Interviewer: The target is 2-amino-4-hydroxy-6-hydroxymethyldihydropteridine pyrophosphokinase, a folate-pathway enzyme from Cystobacterineae. The site spans helices, strands and loops, and the design is a 79-residue minibinder.

Target: MSSPGEISRSLRSGERGQAFVALGTNLGDRLLNLNEARRHLASLGELRRGPVLETPALLPPEDPTPQPDYLNTVDELTTSLSPRALFTELKRIERHMGRRVTTRWAPRIIDLDLILFGEVTMNTEGLTIPHPRMHERRFVLEPLAHLAPELRHPLTGQSTRALLKDVLRRAS

Starting binder: MRDLSDYMKDPEQNLKRLRSIGDGLFQDFRANRGDKEVLRERFAALADVMEDFKDSVNPEDLAALEADFRERLEAALAA

Predicted complex (target, then binder):
């Protein structure tokens, strides 16, 4: 028998999932790109915006060629879409925005990554939730900690605050 | 790594930034030869950027810039 109505209410609010989407851009007009992406996201549910950070590009050790700085944020999206449907929409938005820069096919100007979706864990055909590298990325963890500092990683149990502390310690 | 709010402290630079964003939007539209649906979407995003900056620019300067951009939008959509 289920626990009292708190579990039932939690399961019912789970019908609208609490997604966290990372946004990143380092090409074109970065503020315009973020705001356009946010307008698309807001059509998919209720959007709560995280703080926007300007961050250095993540460079592989074997290729330290400088790249333009990113604007990064994480937004909370409360949505009735399934994780797969949301992922499909994020990729549609990326393709839509990437095709408008020139009269030819342009490189992508926005990255949209599904970081978390409630307590969902999955790893299917190009979609892994939680995002496999979120615990390593300050540019994800910092805005996420602003939105939901006590949110726990569904696989490790660590809070977002703890994950951010770990990544900041490693950076020092 | 910097919070965007540090970025918004100088009203003169903010106005220049907004002008540059709008100018680029219309330049991109001309380069793409009249994709009006894209222009409308980008302009709506520009309006959101301008709203984010509204308390960080002189309001008369912002109003003049908004009027200029809206006039240019109307001209581009009519062409």
């Amino acid at each position: 028998m289920s626990s009292p109505g708190e579990i039932s209410r939690s399961l019912r609010s789970g019908e609208r999932g609490q997604a966290f989407v990372a946004l990143g851009t380092n090409l074109g007009d970065r503020l315009l790109n973020l705001n356009e992406a946010r307008r698309h996201l807001a059509s998919l549910g209720e959007l709560r915006r995280g703080p926007v950070l300007e961050t250095p590009a993540l460079l592989p050790p074997e290729d330290p060629t400088p790249q333009p700085d990113y604007l990064n944020t994480v937004d909370e999206l409360t949505t009735s879409l399934s994780p797969r449907a949301l992922f499909t929409e994020l990729k549609r938005i990326e393709r839509h925005m990437g095709r408008r820069v020139t009269t030819r096919w342009a490189p992508r100007i926005i990255d949209l990554d599904l970081i978390l979706f409630g307590e969902v864990t999955m790893n299917t055909e190009g979609l892994t939730i939680p995002h496999p590298r979120m615990h390593e990325r300050r540019f994800v963890l910092e805005p996420l900690a602003h939105l939901a500092p006590e949110l726990r990683h569904p696989l490790t149990g660590q809070s977002t605050r703890a994950l951010l502390k770990d990544v900041l310690r490693r950076a020092s | 790594m910097r919070d965007l709010s540090d970025y918004m402290k100088d009203p003169e630079q903010n106005l220049k930034r907004l002008r540059s964003i709008g100018d680029g939007l219309f330049q991109d539209f001309r380069a793409n030869r009249g994709d009006k649906e894209v222009l409308r979407e980008r302009f709506a995003a520009l309006a959101d950027v301008m709203e984010d900056f509204k308390d960080s620019v002189n309001p008369e300067d912002l109003a003049a810039l908004e009027a200029d951009f809206r006039e240019r939008l109307e001209a581009a959509l009519a062409a």

Designer: Every structure and outcome here is predicted, and none rests on a binding measurement.

Interviewer: Binder Met1 lies against target Leu53, Thr55, Arg138 and Phe139, and binder Ile21 against target Asp29 and Leu32. What does Met1→His/Ile21→Thr do?

Designer: It ranks far worse than the start, which remains the current lead. No reliable pose emerges. Both substitutions make hydrophobic contact residues more polar, and either could be responsible.

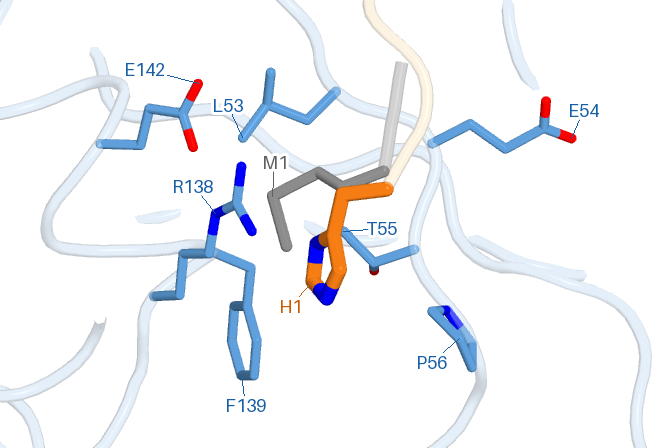
Met1→His, old side chain gray and new orange, with target residues in blue, including Leu53, Thr55, Arg138 and Phe139. Throughout, dashed lines are the polar contacts of just the one model drawn; the description keeps to bonds found in a majority of the models.

Interviewer: What about Gly24→Asn/Gln27→Arg, in the first helix, where neither residue steadily touches the target?

Designer: This step is far superior by the score and becomes the current lead. Asn24 hydrogen-bonds to target Asp29, while Arg27 finds no steady partner. The new bond is a plausible cause, though it isn't isolated.

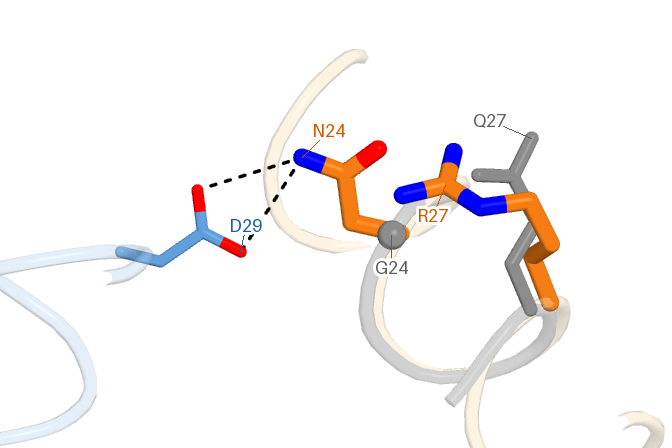
Gly24→Asn/Gln27→Arg with target Asp29.

Interviewer: Tyr7→Met/Asp28→Asn changes a loop residue and a first-helix residue, both without lasting target contacts. How does it fare?

Designer: It ranks worse and is dropped. Met7 rests against target Glu54, and binder Arg42 gains a hydrogen bond to target Asn33. Those gains don't explain the decline.

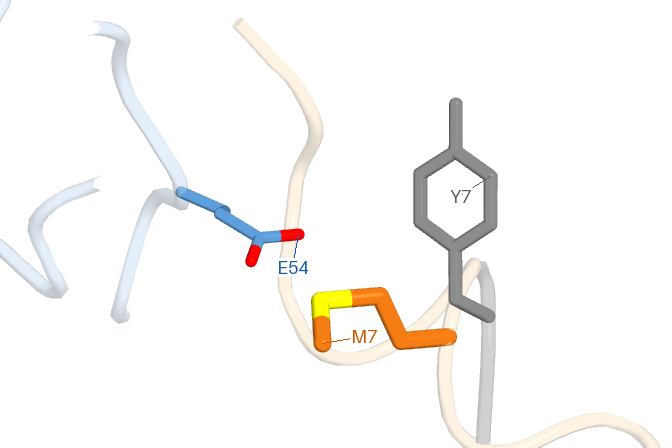
Tyr7→Met with target Glu54.

Interviewer: And Tyr7→Met/Ala47→Val? Ala47, in the second helix, has no regular contact either.

Designer: That pair outperforms the current lead in silico and is kept. Met7 again meets target Glu54, Val47 has no steady partner, and binder Val49 gains contact with target Leu32. Since Met7 appears in both a loss and a gain, the accompanying substitutions probably make the difference.

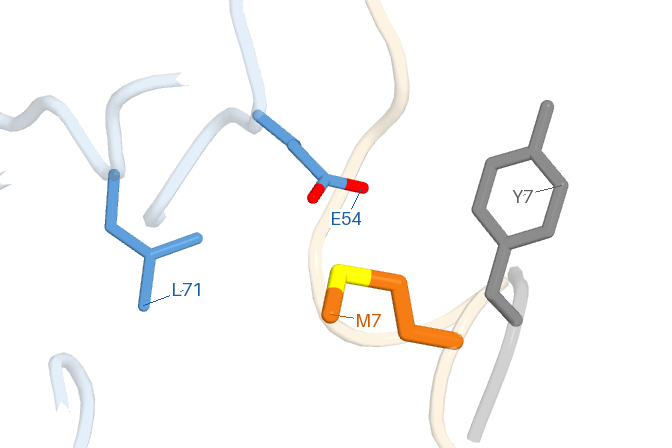
Tyr7→Met with target Glu54 and Leu71.

Interviewer: Binder Leu4, in the loop, touches target Leu31 and Val52, with a backbone hydrogen bond to the latter. Binder Leu25 grazes target Leu32. What comes of Leu4→Phe/Leu25→Met?

Designer: It is expected to hurt greatly, so both leucines stay. Phe4 keeps those contacts and adds target Leu71, while Met25 has none that persist. The ring may fit awkwardly, or Leu25 may support the fold, but the contacts leave this unresolved.

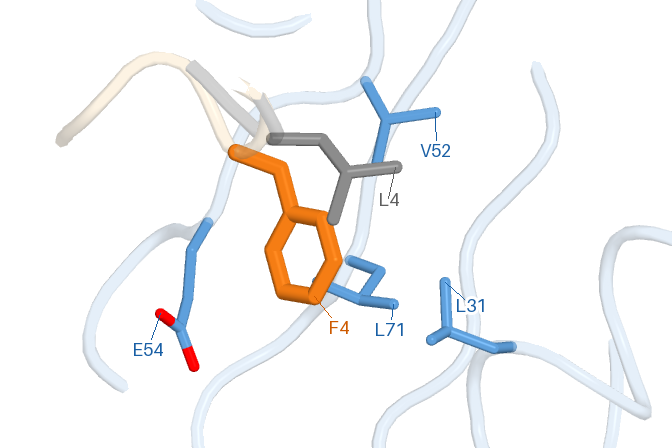
Leu4→Phe with target Leu31, Val52, Glu54 and Leu71.

Interviewer: Consider Arg2→Val/Asp48→Arg. Arg2 pairs its backbone with that of target Glu54. Asp48, on the second helix, touches target Asn35 and forms a salt bridge with target Arg39.

Designer: The variant ranks far worse and is discarded. Its placement is uncertain. Reversing the charge at binder position 48 would turn attraction to target Arg39 into repulsion, although Val2 may contribute too.

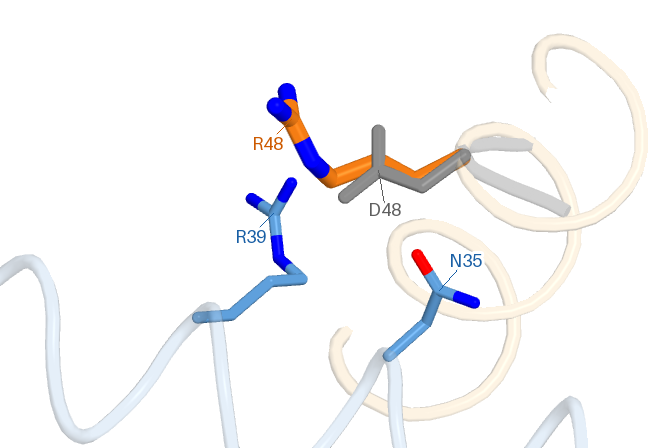
Asp48→Arg laid onto the earlier design's pose, with target Asn35 and Arg39.

Interviewer: On that helix, Glu41 hydrogen-bonds to target His96 and sits near the like-charged target Glu36, with which binder Arg42 forms a salt bridge. What about Glu41→Asn/Arg42→Asp?

Designer: It is far inferior by the score and is set aside. The binder adopts another pose, with Asn41 bonding to the backbone of target Ser43 and Asp42 pairing with target Arg39. An acid facing target Glu36 probably disfavors the original arrangement.

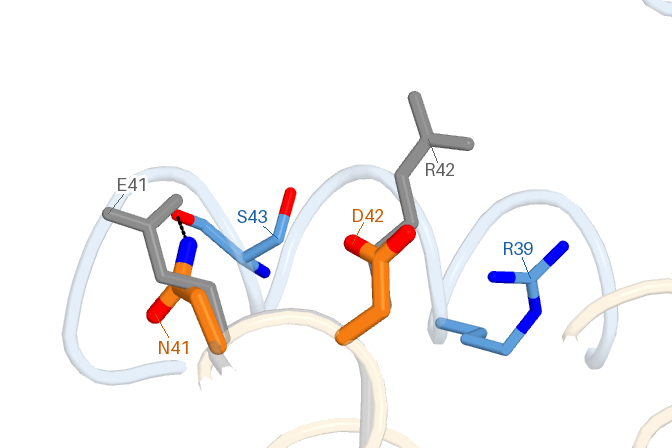
Glu41→Asn/Arg42→Asp with target Arg39 and Ser43, the old binder laid onto the new pose.

Interviewer: Binder Ala31 brushes target Thr102, and binder Val49 nestles against target Leu31, Leu32 and Asn35. How does Ala31→Gln/Val49→Ser do?

Designer: It underperforms badly in silico, leaving the current lead in place. There is no convincing complex. Serine is probably too small and polar to cover those leucines, though Gln31 could share the blame.

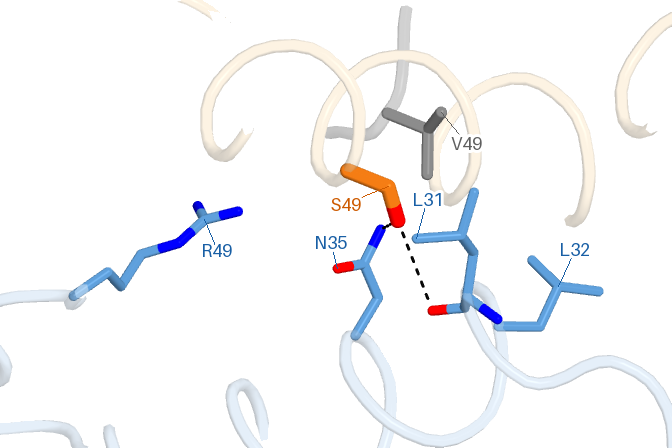
Val49→Ser with target Leu31, Leu32, Asn35 and Arg49.

Interviewer: Take Asp6→Glu/Phe53→Leu. Asp6, in the loop, has no steady contact, while Phe53, on the second helix, leans on target Leu31.

Designer: This ranks better, and both substitutions carry forward. Glu6 stays free, binder Leu53 only skims target Leu31, and binder Asp52 gains a hydrogen bond to target Asn35. Perhaps the smaller side chain lets the helix settle, but the two effects aren't separated.

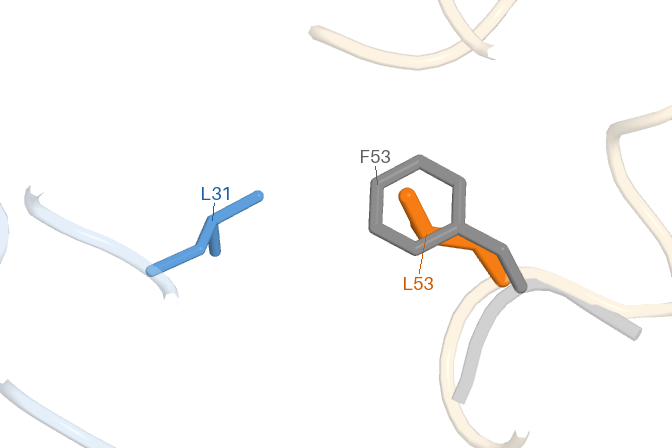
Phe53→Leu with target Leu31.

Interviewer: In the same helix, Val38 rests on target Arg100, and Leu46 lightly touches target Leu32. What follows from Val38→Pro/Leu46→Glu?

Designer: The pair is expected to hurt severely and isn't kept. No dependable pose is found. Proline can disturb a helix, and glutamate may put a charge into hydrophobic surroundings.

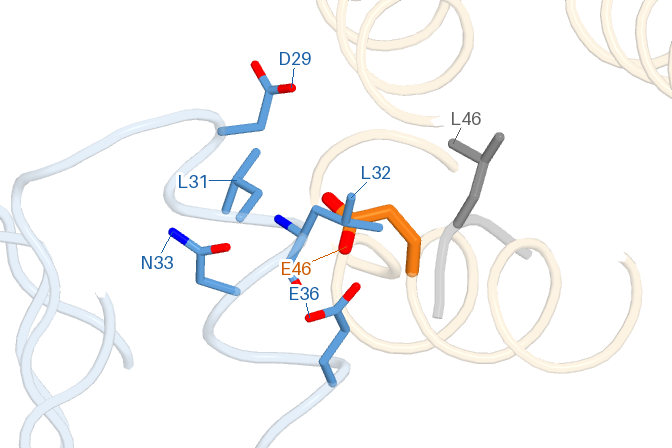
Leu46→Glu laid onto the earlier design's pose, with target residues including Leu31, Leu32 and Glu36.

Interviewer: What about Asn24→Arg/Val49→Asn? Asn24 bonds to target Asp29, and Val49 covers target Leu31, Leu32 and Asn35.

Designer: By the score it is much inferior, so the current lead stands. In an altered pose, Arg24 lies against the like-charged target Arg30, and Asn49 bonds to the backbone of target Val52. Losing hydrophobic cover over the leucines may encourage that shift.

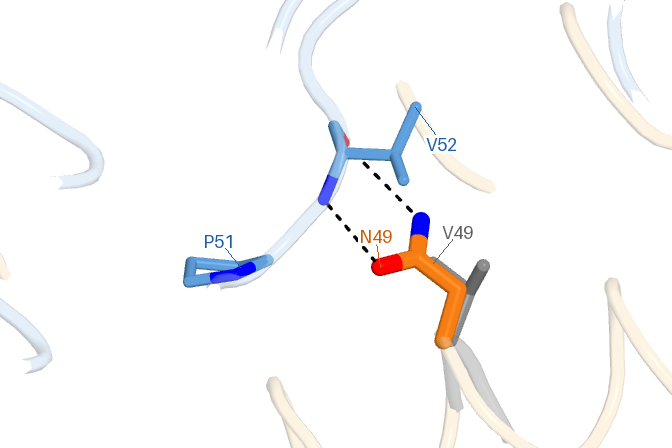
Val49→Asn with target Pro51 and Val52, the old binder laid onto the new pose.

Interviewer: Leu18→Val/Glu74→Asp alters the first and third helices at positions without stable target contacts. What happens?

Designer: It ranks about the same, and the current lead is retained. Neither replacement engages the target, which fits conservative changes away from the interface.

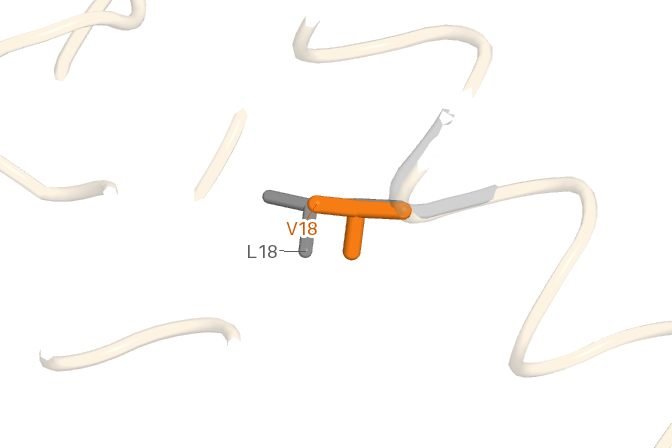
Leu18→Val, with no target residue close enough to draw.

Interviewer: Binder Asp3 just reaches target Val52 and Leu53. Binder Ala45 sits against target Leu32, Asn35 and Glu36. How does Asp3→Asn/Ala45→Glu compare?

Designer: It ranks far worse and is rejected. The binder has no well-defined placement. Glutamate probably crowds the space alanine fills and repels target Glu36, though Asn3 may also matter.

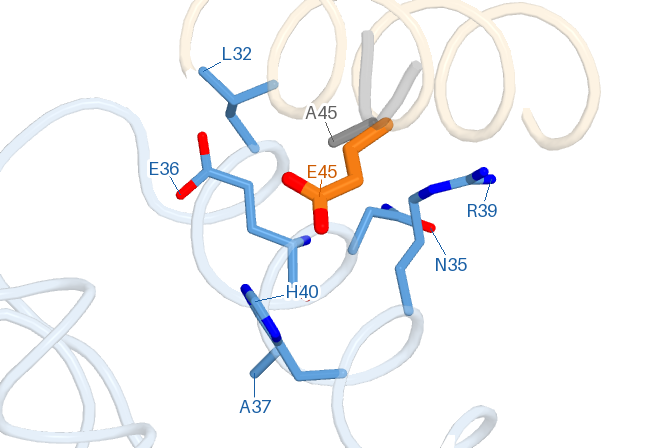
Ala45→Glu laid onto the earlier design's pose, with target residues including Leu32, Asn35 and Glu36.

Interviewer: And Met1→Asn/Ala45→Tyr? Ala45 has those same neighbors, while Met1 lies among target Leu53, Thr55, Arg138 and Phe139.

Designer: In silico it underperforms by a wide margin and is dropped. Again no trustworthy pose appears. Tyrosine may be too bulky between the helices, and asparagine lacks methionine's hydrophobic reach.

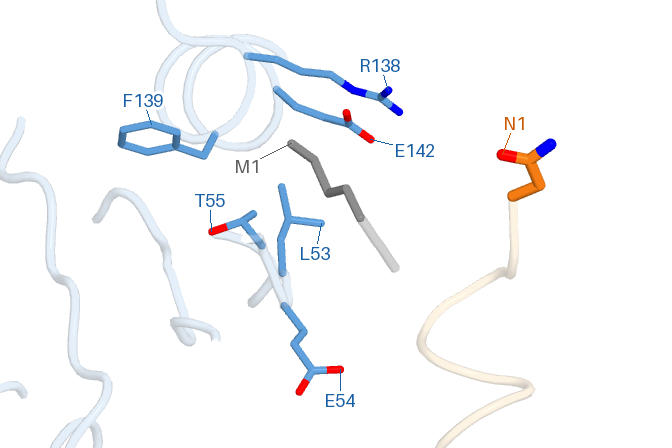
Met1→Asn laid onto the earlier design's pose, with target residues including Leu53, Thr55, Arg138 and Phe139.

Interviewer: Binder Leu4 contacts target Leu31 and Val52. Binder Asp52 hydrogen-bonds to target Asn35 and forms a salt bridge with target Arg49. What of Leu4→His/Asp52→Ser?

Designer: That step is expected to hurt considerably, and neither substitution is kept. The complex is poorly defined. Histidine probably suits the hydrophobic patch less well, and serine cannot supply the salt bridge.

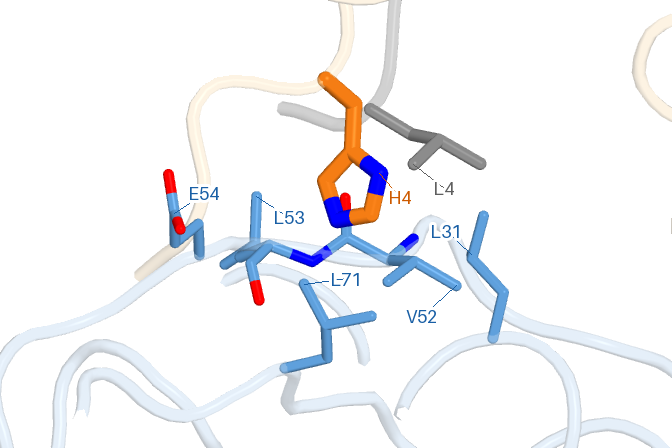
Leu4→His laid onto the earlier design's pose, with target residues including Leu31, Val52 and Leu71.

Interviewer: Binder Met7 now touches target Glu54 and Leu71, and binder Arg42 still pairs with target Glu36. What does Met7→Tyr/Arg42→Gln give?

Designer: It ranks far below the current lead, which stays. Tyr7 touches only target Glu54, and Gln42 lies against target Arg100. Binder Leu4 loses target Leu31, and binder Val49 loses target Leu32. Removing the salt bridge may loosen the interface, with tyrosine possibly contributing.

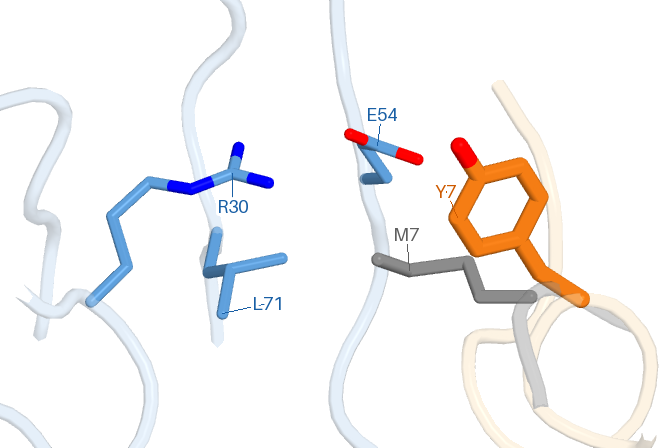
Met7→Tyr with target Arg30, Glu54 and Leu71.

Interviewer: How about Met7→Gln/Val49→Glu, where Met7 meets target Glu54 and Leu71, and Val49 meets target Leu31, Leu32 and Asn35?

Designer: It is far inferior by the score and isn't adopted. No pose is predicted with confidence. Burying a charge against leucines is probably costly, consistent with the other polar replacements for Val49, although each comes with a second substitution.

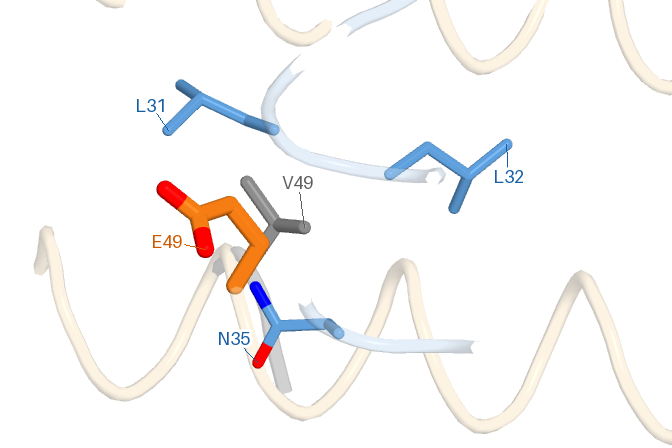
Val49→Glu laid onto the earlier design's pose, with target Leu31, Leu32 and Asn35.

Interviewer: Which design is best overall?

Designer: The one carrying Asp6→Glu/Tyr7→Met/Gly24→Asn/Gln27→Arg/Ala47→Val/Phe53→Leu. It ranks far better than the start, with a confidently predicted interface.

Its sequence: MRDLSEMMKDPEQNLKRLRSIGDNLFRDFRANRGDKEVLRERFAALVDVMEDLKDSVNPEDLAALEADFRERLEAALAA

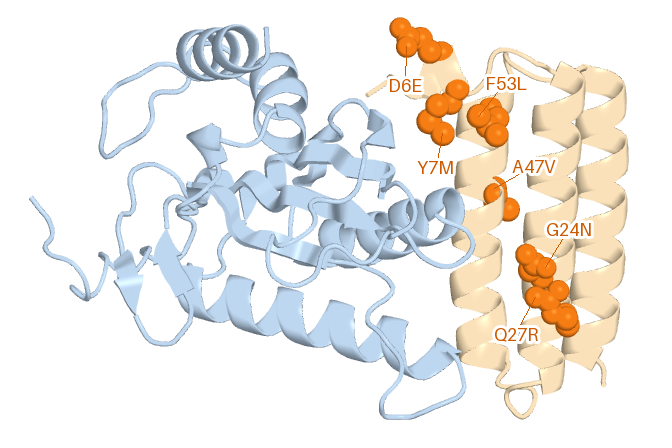
The final complex, target pale blue and binder pale orange, with side chains that differ from the start as orange spheres.

Interviewer: What does this target want from a binder?

Designer: The predictions favor an opening loop with hydrophobic side chains at Met1, Leu4 and Met7, and backbone bonds to target Val52 and Glu54. They also favor covering target Leu31 and Leu32 with binder Met8, Ile21, Val49 and a small Ala45.

Around that patch, they favor complementary polar partners: binder Asn24 for target Asp29, Arg42 for target Glu36, Asp48 for target Arg39, and Asp52 for target Asn35 and Arg49.

Paired substitutions leave individual effects uncertain, but the predictions argue against polar residues at binder positions 1 and 49, rings at 4, bulk at 45, and removing or reversing the charges in those helix salt bridges.